# A nanobody against a plasmid stabilization protein

The target, a plasmid stabilization system protein from Alphaproteobacteria: MTPKAVIFTPEALQDISDIYDWISSQGGAAIAASYLTRLESYCLCFDLLPERGSLRHDLRKGLRVTSFERRITLTSVVTQTEVIFVRLFRRGRDWEALVRTETD

The starting nanobody (VHH): EVQLVESGGGLVQAGESLRLSCAASGSVGGISNEGWYRQPPGKQREGVAAIAIDDDTLYAESVKGRFAISKANAKNTVYLQMNSLRPEDTAVYYCKVIVRRRRYWGQGTQVTVSS

Structure prediction before any mutation:
Amino acid sequence: MTPKAVIFTPEALQDISDIYDWISSQGGAAIAASYLTRLESYCLCFDLLPERGSLRHDLRKGLRVTSFERRITLTSVVTQTEVIFVRLFRRGRDWEALVRTETD
Amino acid sequence: EVQLVESGGGLVQAGESLRLSCAASGSVGGISNEGWYRQPPGKQREGVAAIAIDDDTLYAESVKGRFAISKANAKNTVYLQMNSLRPEDTAVYYCKVIVRRRRYWGQGTQVTVSS
């Protein structure tokens, strides 16, 4: 009996790459790498505590929304065996509009 | 290879405190996550607390304000301070660590809280 598997969708993996590029352009590769290491560590904590953040059924059934360091919005869904990170958005993006477009 | 040894469990009365320890040994370079989960009698396992590489902490709602997770990196040890214990905290408590993207967990320590 193990904690849930933490999964990133292909779209979430692209989001992580985009966040890396954005941070790197602002503060350099070392800062970006350090930030992503902390972000990954935080996401992995969801294996034990998967039901984090606010439920936003209005955006997508079962969608949970939380933030990391007030800079990254994390969206996820929880199944019996997995925590699936659907998308990650840096601060300043209209992430609700983006999620609604993809849901529709 | 990583091995985890939990200690500090026992029988206590409601309102008392216990401190659990989980010592990691073996190839322990690069611990990135640590946490505690528990299995109450006749119930599914549930997460209790987690601590990320930058010391950010997360707690189950049922233990917020009563439990505190901490770590001593020099000792490769994670702790769970459990205060104001309640009978519903009765469970086997397990620690978990992540080292180089592999998860490890211990054999568990029993905590029993009598009313």

The site centres on the target's helical stretch from T37 to L48, with its N-terminal residues, R52 and F68 nearby. The nanobody meets it with all three binding loops (CDR1, CDR2 and CDR3) and part of its framework. Numbering is sequential along each chain and follows no antibody scheme.

Every structure and outcome here is computed, not measured. Each candidate is built from the running best and compared with it, and all changes are in the binder.

## CDR1 and CDR2 along the helix

What does N33T do in CDR1?

Result: The candidate ranks worse and is set aside. N33 hydrogen-bonds to target S41, including its backbone, and rests against L44. Threonine is shorter and may not reach the same partners, but the modelled complex is too uncertain to show its contacts.

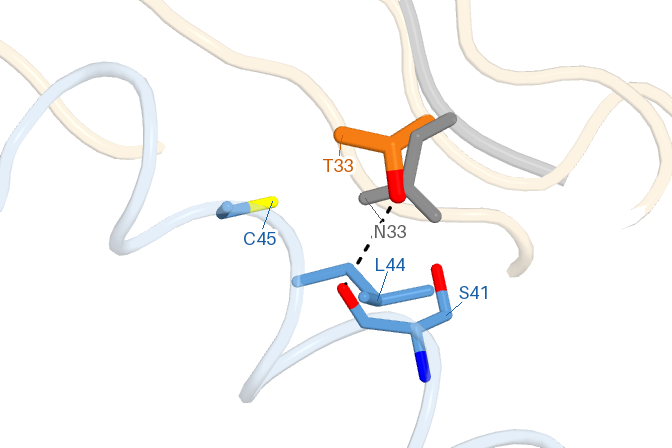
N33T beside target S41, L44 and C45, with the old side chain gray, the new one orange and target residues blue. The close-ups each come from a single predicted structure, whose polar contacts are dashed; the text follows the consensus of the predictions, so the two can differ.

How does S32L fare, one position earlier?

Result: The modelled interface improves, and this becomes the running best. Serine offers only a backbone hydrogen bond to target S41. Leucine keeps it and also lies against E40, S41 and L44. The extra buried surface probably outweighs the loss of binder R103's hydrogen bond to the target K4 backbone.

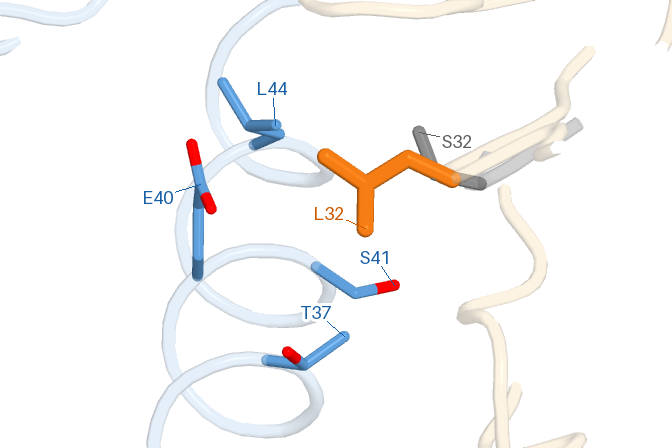
S32L with target T37, E40, S41 and L44.

What happens with L58D in CDR2?

Result: It ranks far worse, so leucine stays. L58 nestles against target Y42, C45 and R52, whereas the aspartate variant yields no reliable placement. Although R52 could in principle pair with an acid, burying a charge beside Y42 and C45 is likely to be costly.

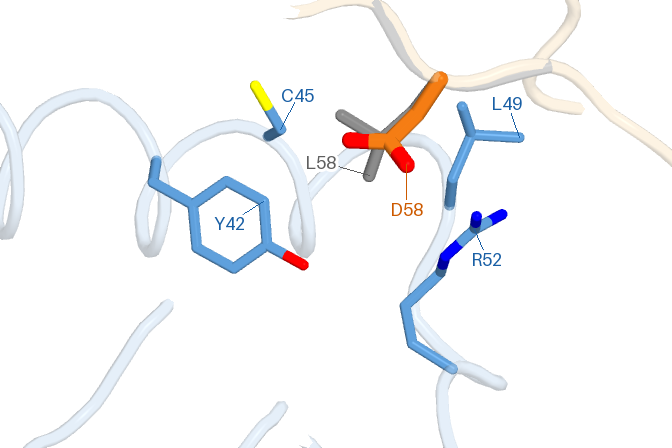
L58D laid onto the earlier design's pose, with target Y42, C45, L49 and R52.

What about L32G/D54N, spanning both loops?

Result: The pair is predicted to be harmful and is dropped. G32 retains the backbone bond to target S41 but gives up leucine's packing. N54 still touches target R38 and replaces aspartate's like-charge approach to E69 with a hydrogen bond. Lost packing is a plausible cause, though the two effects cannot be separated.

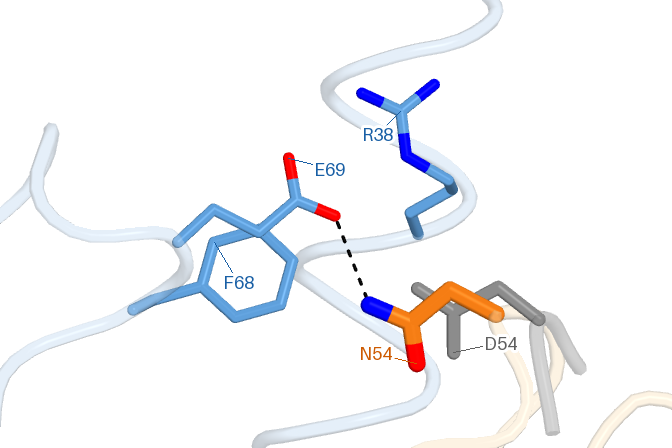
D54N with target R38, F68 and E69.

## CDR3 at the N-terminus, CDR1 at the helix

How does R103G in CDR3 compare?

Result: It is expected to be a weaker binder, and arginine stays. In the running best, R103 only grazes target P3, K4, A5 and D47, while glycine makes no lasting contact. Even a loosely placed positive charge may help near the acidic D47.

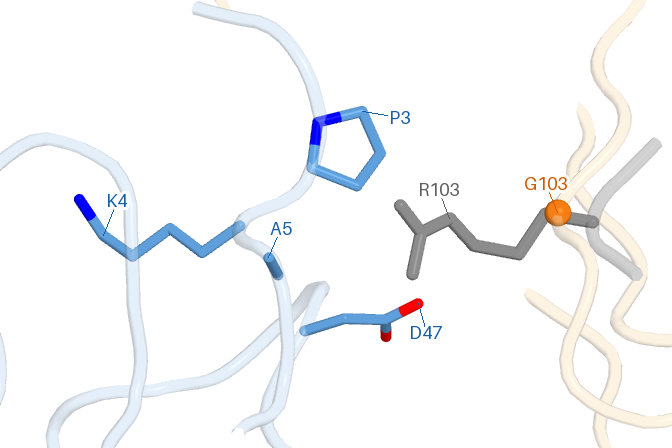
R103G with target P3, K4, A5 and D47.

What does N33T do now that its neighbour is L32?

Result: The modelled interface deteriorates, and N33 is kept. Threonine sits against target S41, L44 and C45 but lacks asparagine's hydrogen bond to the S41 backbone. Binder L32 also loses its packing on S41, and binder Y59 its bond to target R52. Both tests of threonine suggest that the amide matters here.

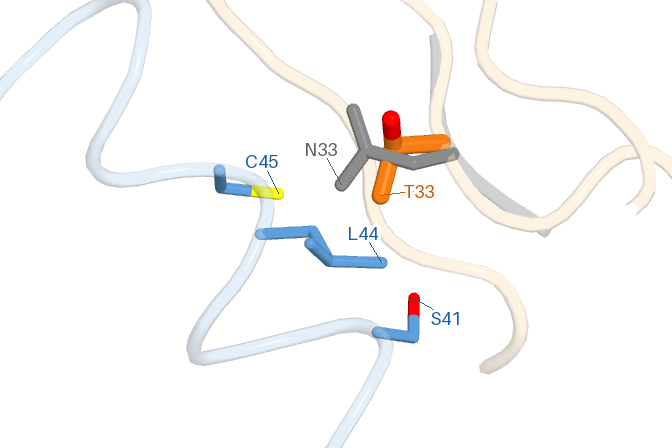
N33T with target S41, L44 and C45.

Where does L32Q rank?

Result: About level, so the running best keeps leucine. Glutamine preserves the backbone bond to target S41 and the contact with L44, and hydrogen-bonds to E40 where leucine packs against it. Reaching these neighbours seems to matter more than being purely hydrophobic.

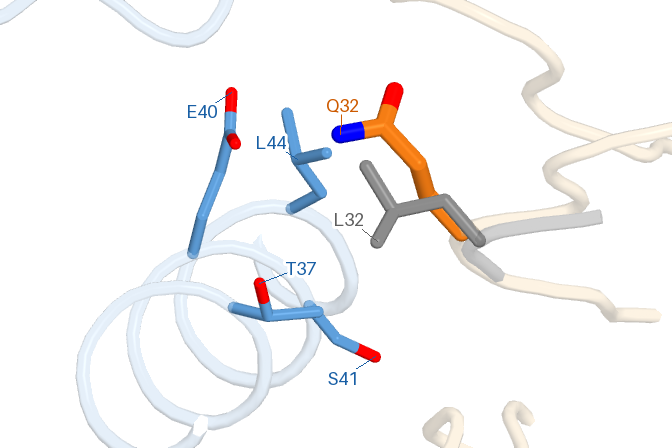
L32Q with target T37, E40, S41 and L44.

## CDR2 beside R38 and E69

What is the effect of D54L?

Result: The candidate is inferior by the score and is discarded. D54 touches target R38, though without the salt bridge of the starting model, and lies near the like-charged E69. Leucine removes that repulsion and still touches R38, so neutralizing the position is not enough. A bulky nonpolar group may suit these charged surroundings poorly.

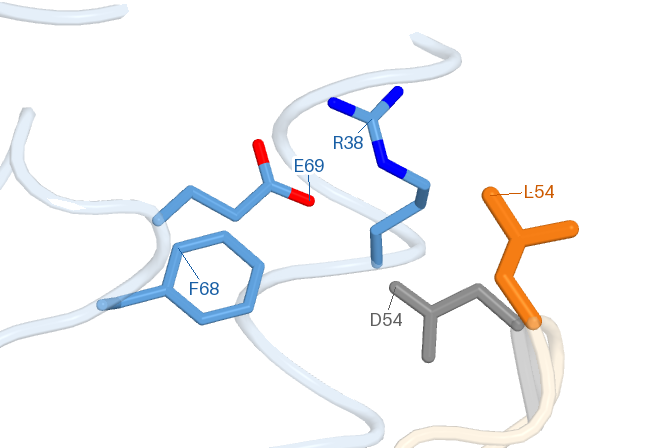
D54L with target R38, F68 and E69.

And what is the effect of D54G?

Result: It ranks better and is carried forward. Glycine also removes the charge near target E69, but hardly reaches R38. New packing appears elsewhere: binder N33 on target C45, A52 on Y42, and I53 on T37. Given leucine's outcome, glycine's small size or backbone freedom may be letting the loop settle against the helix.

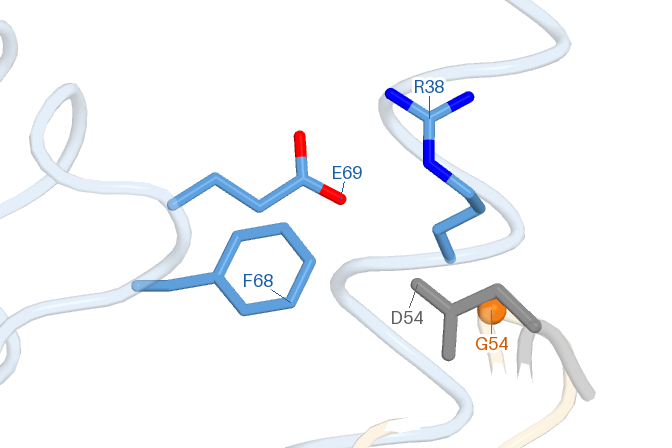
D54G with target R38, F68 and E69.

## Around the three loops

How does R103N fare in CDR3?

Result: The change is predicted to be harmful and is not kept. With G54 in place, R103 touches target P3, hydrogen-bonds to the K4 backbone and forms a salt bridge with D47. Asparagine merely brushes D47. As with glycine, the loss of length and positive charge is the likely reason.

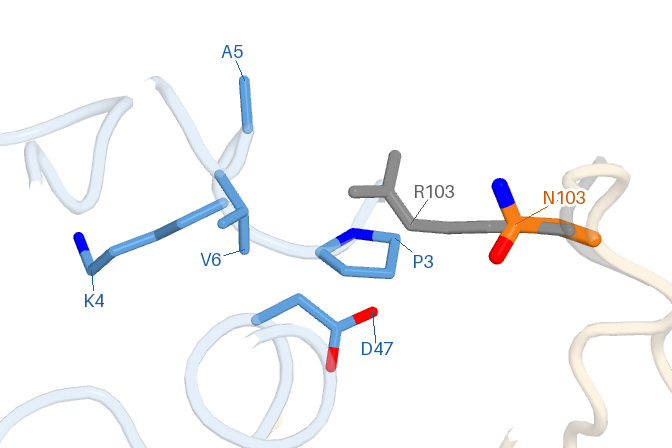
R103N with target P3, K4, A5, V6 and D47.

What does G29S do in CDR1?

Result: It is predicted to be harmless but brings no gain, so G29 remains. Neither residue holds a contact with the target, which probably explains the tolerance.

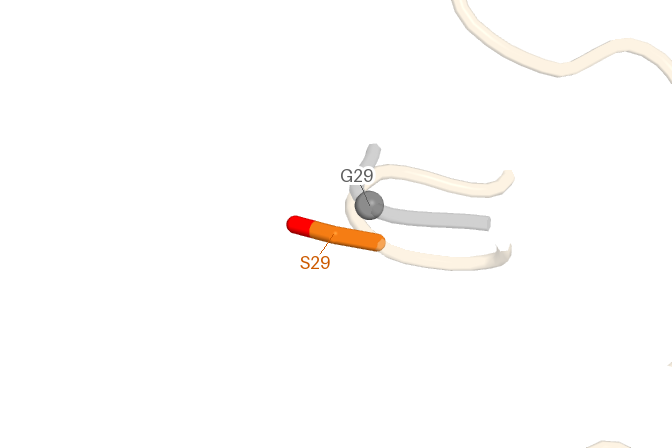
G29S, with no target residue close enough to be drawn.

What happens with I51Y in CDR2?

Result: The candidate ranks far worse and is rejected. I51 makes only glancing contact with target C45, and the tyrosine variant cannot be placed with confidence. Target contacts do not explain this. Position 51 usually faces into a nanobody's core, where a large ring could distort CDR2.

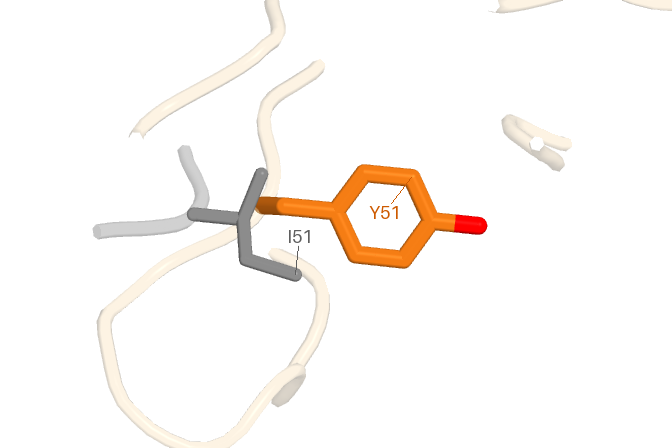
I51Y, with no target residue close enough to be drawn.

How does R100N in CDR3 compare?

Result: The ranking is essentially unchanged, and the running best stands. Neither arginine nor asparagine engages the target steadily. Comparison with R103 suggests that a positive charge in this loop helps only when it lies near a partner.

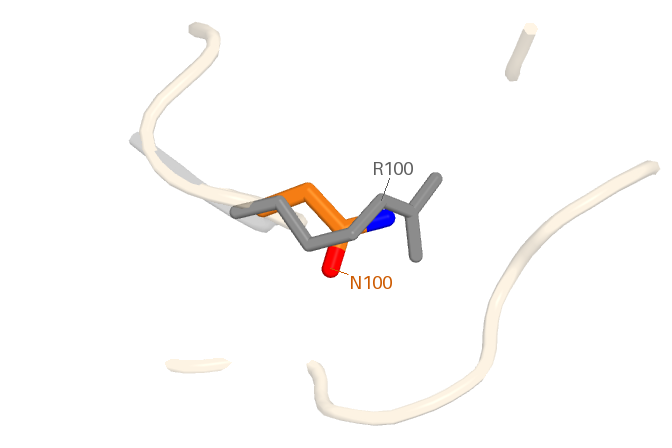
R100N, with no target residue close enough to be drawn.

What about A52L in CDR2?

Result: It is expected to be a much weaker binder, so alanine stays. The methyl group of A52 fits against target S41 and Y42, while the leucine variant gives no dependable model of the complex. There is probably no room for a larger side chain.

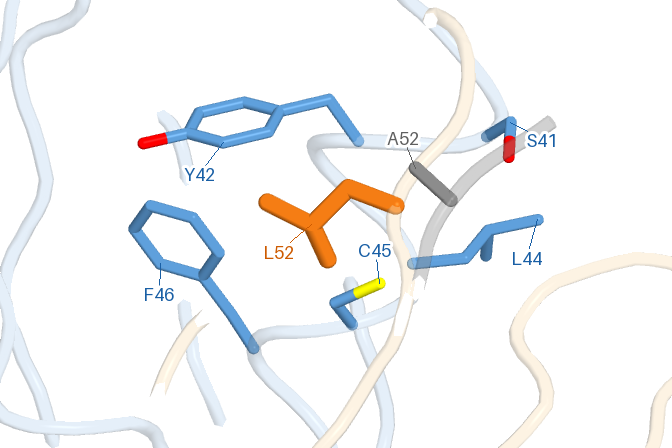
A52L laid onto the earlier design's pose, with target S41, Y42, L44, C45 and F46.

## Beside Y42 and L44

What does D56I/I98Y do across CDR2 and CDR3?

Result: The pair ranks better and becomes the running best. D56 touches target Y42 but puts negative charge near E69. Isoleucine removes that charge and contacts both Y42 and F68, a natural match for two aromatic rings. Y98 rests on target L44, as I98 does. Neither change is tested alone, so the gain belongs to the pair.

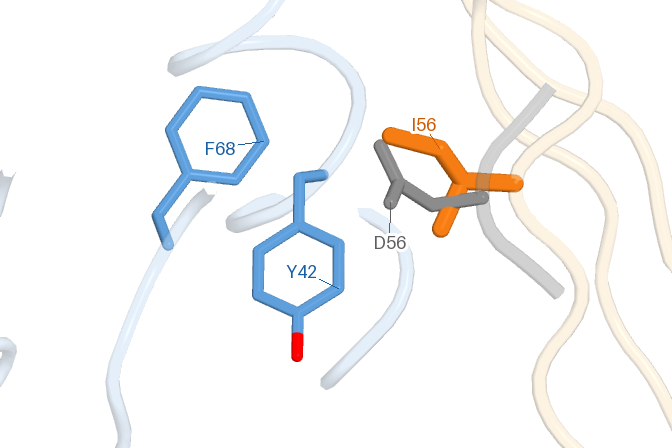
D56I with target Y42 and F68.

How does Y98F fare in CDR3?

Result: The modelled interface deteriorates, and tyrosine is retained. Both rings lie against target L44, so their direct contacts do not explain the difference. Nearby, binder Y37 loses its packing on target P3 and binder K96 its packing on D47, while other contacts form. The hydroxyl may help position this region indirectly.

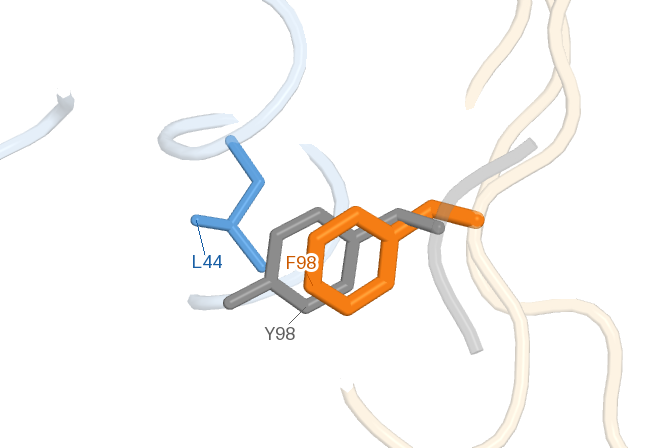
Y98F with target L44.

## The assembled interface

The best design overall carries S32L/D54G/D56I/I98Y. It ranks far better than the starting nanobody, and its interface is predicted with confidence.

Its sequence: EVQLVESGGGLVQAGESLRLSCAASGSVGGILNEGWYRQPPGKQREGVAAIAIGDITLYAESVKGRFAISKANAKNTVYLQMNSLRPEDTAVYYCKVYVRRRRYWGQGTQVTVSS

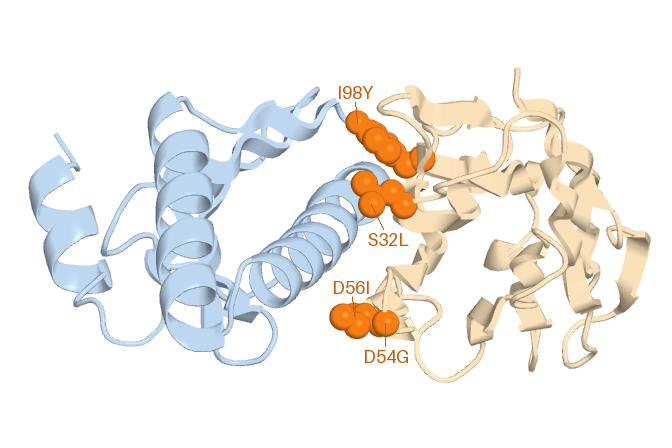
The whole final complex, with the target pale blue, the binder pale orange and side chains that differ from the start as orange spheres.

## What this target wants from a binder

The predictions favor close coverage of the target helix. Binder position 32 does best with a side chain that reaches target E40 and L44, whether leucine or glutamine. Asparagine is preferred to threonine at 33, where it bonds to the S41 backbone.

In CDR2, the models favor a small residue at 52, glycine at 54, and leucine at 58 against target Y42, C45 and R52. Isoleucine at 56, beside Y42 and F68, is supported together with tyrosine at 98, over L44.

In CDR3, they favor arginine at 103, which bonds to the target K4 backbone and pairs with D47. Binder K96 also pairs with D47, and I53 rests on R38 and S41, though neither is varied. Positions 29 and 100 tolerate the changes tried.

The predictions argue most strongly against aspartate at 58, tyrosine at 51 and leucine at 52. They also disfavor leucine at 54, phenylalanine in place of Y98, and a short, uncharged residue at 103.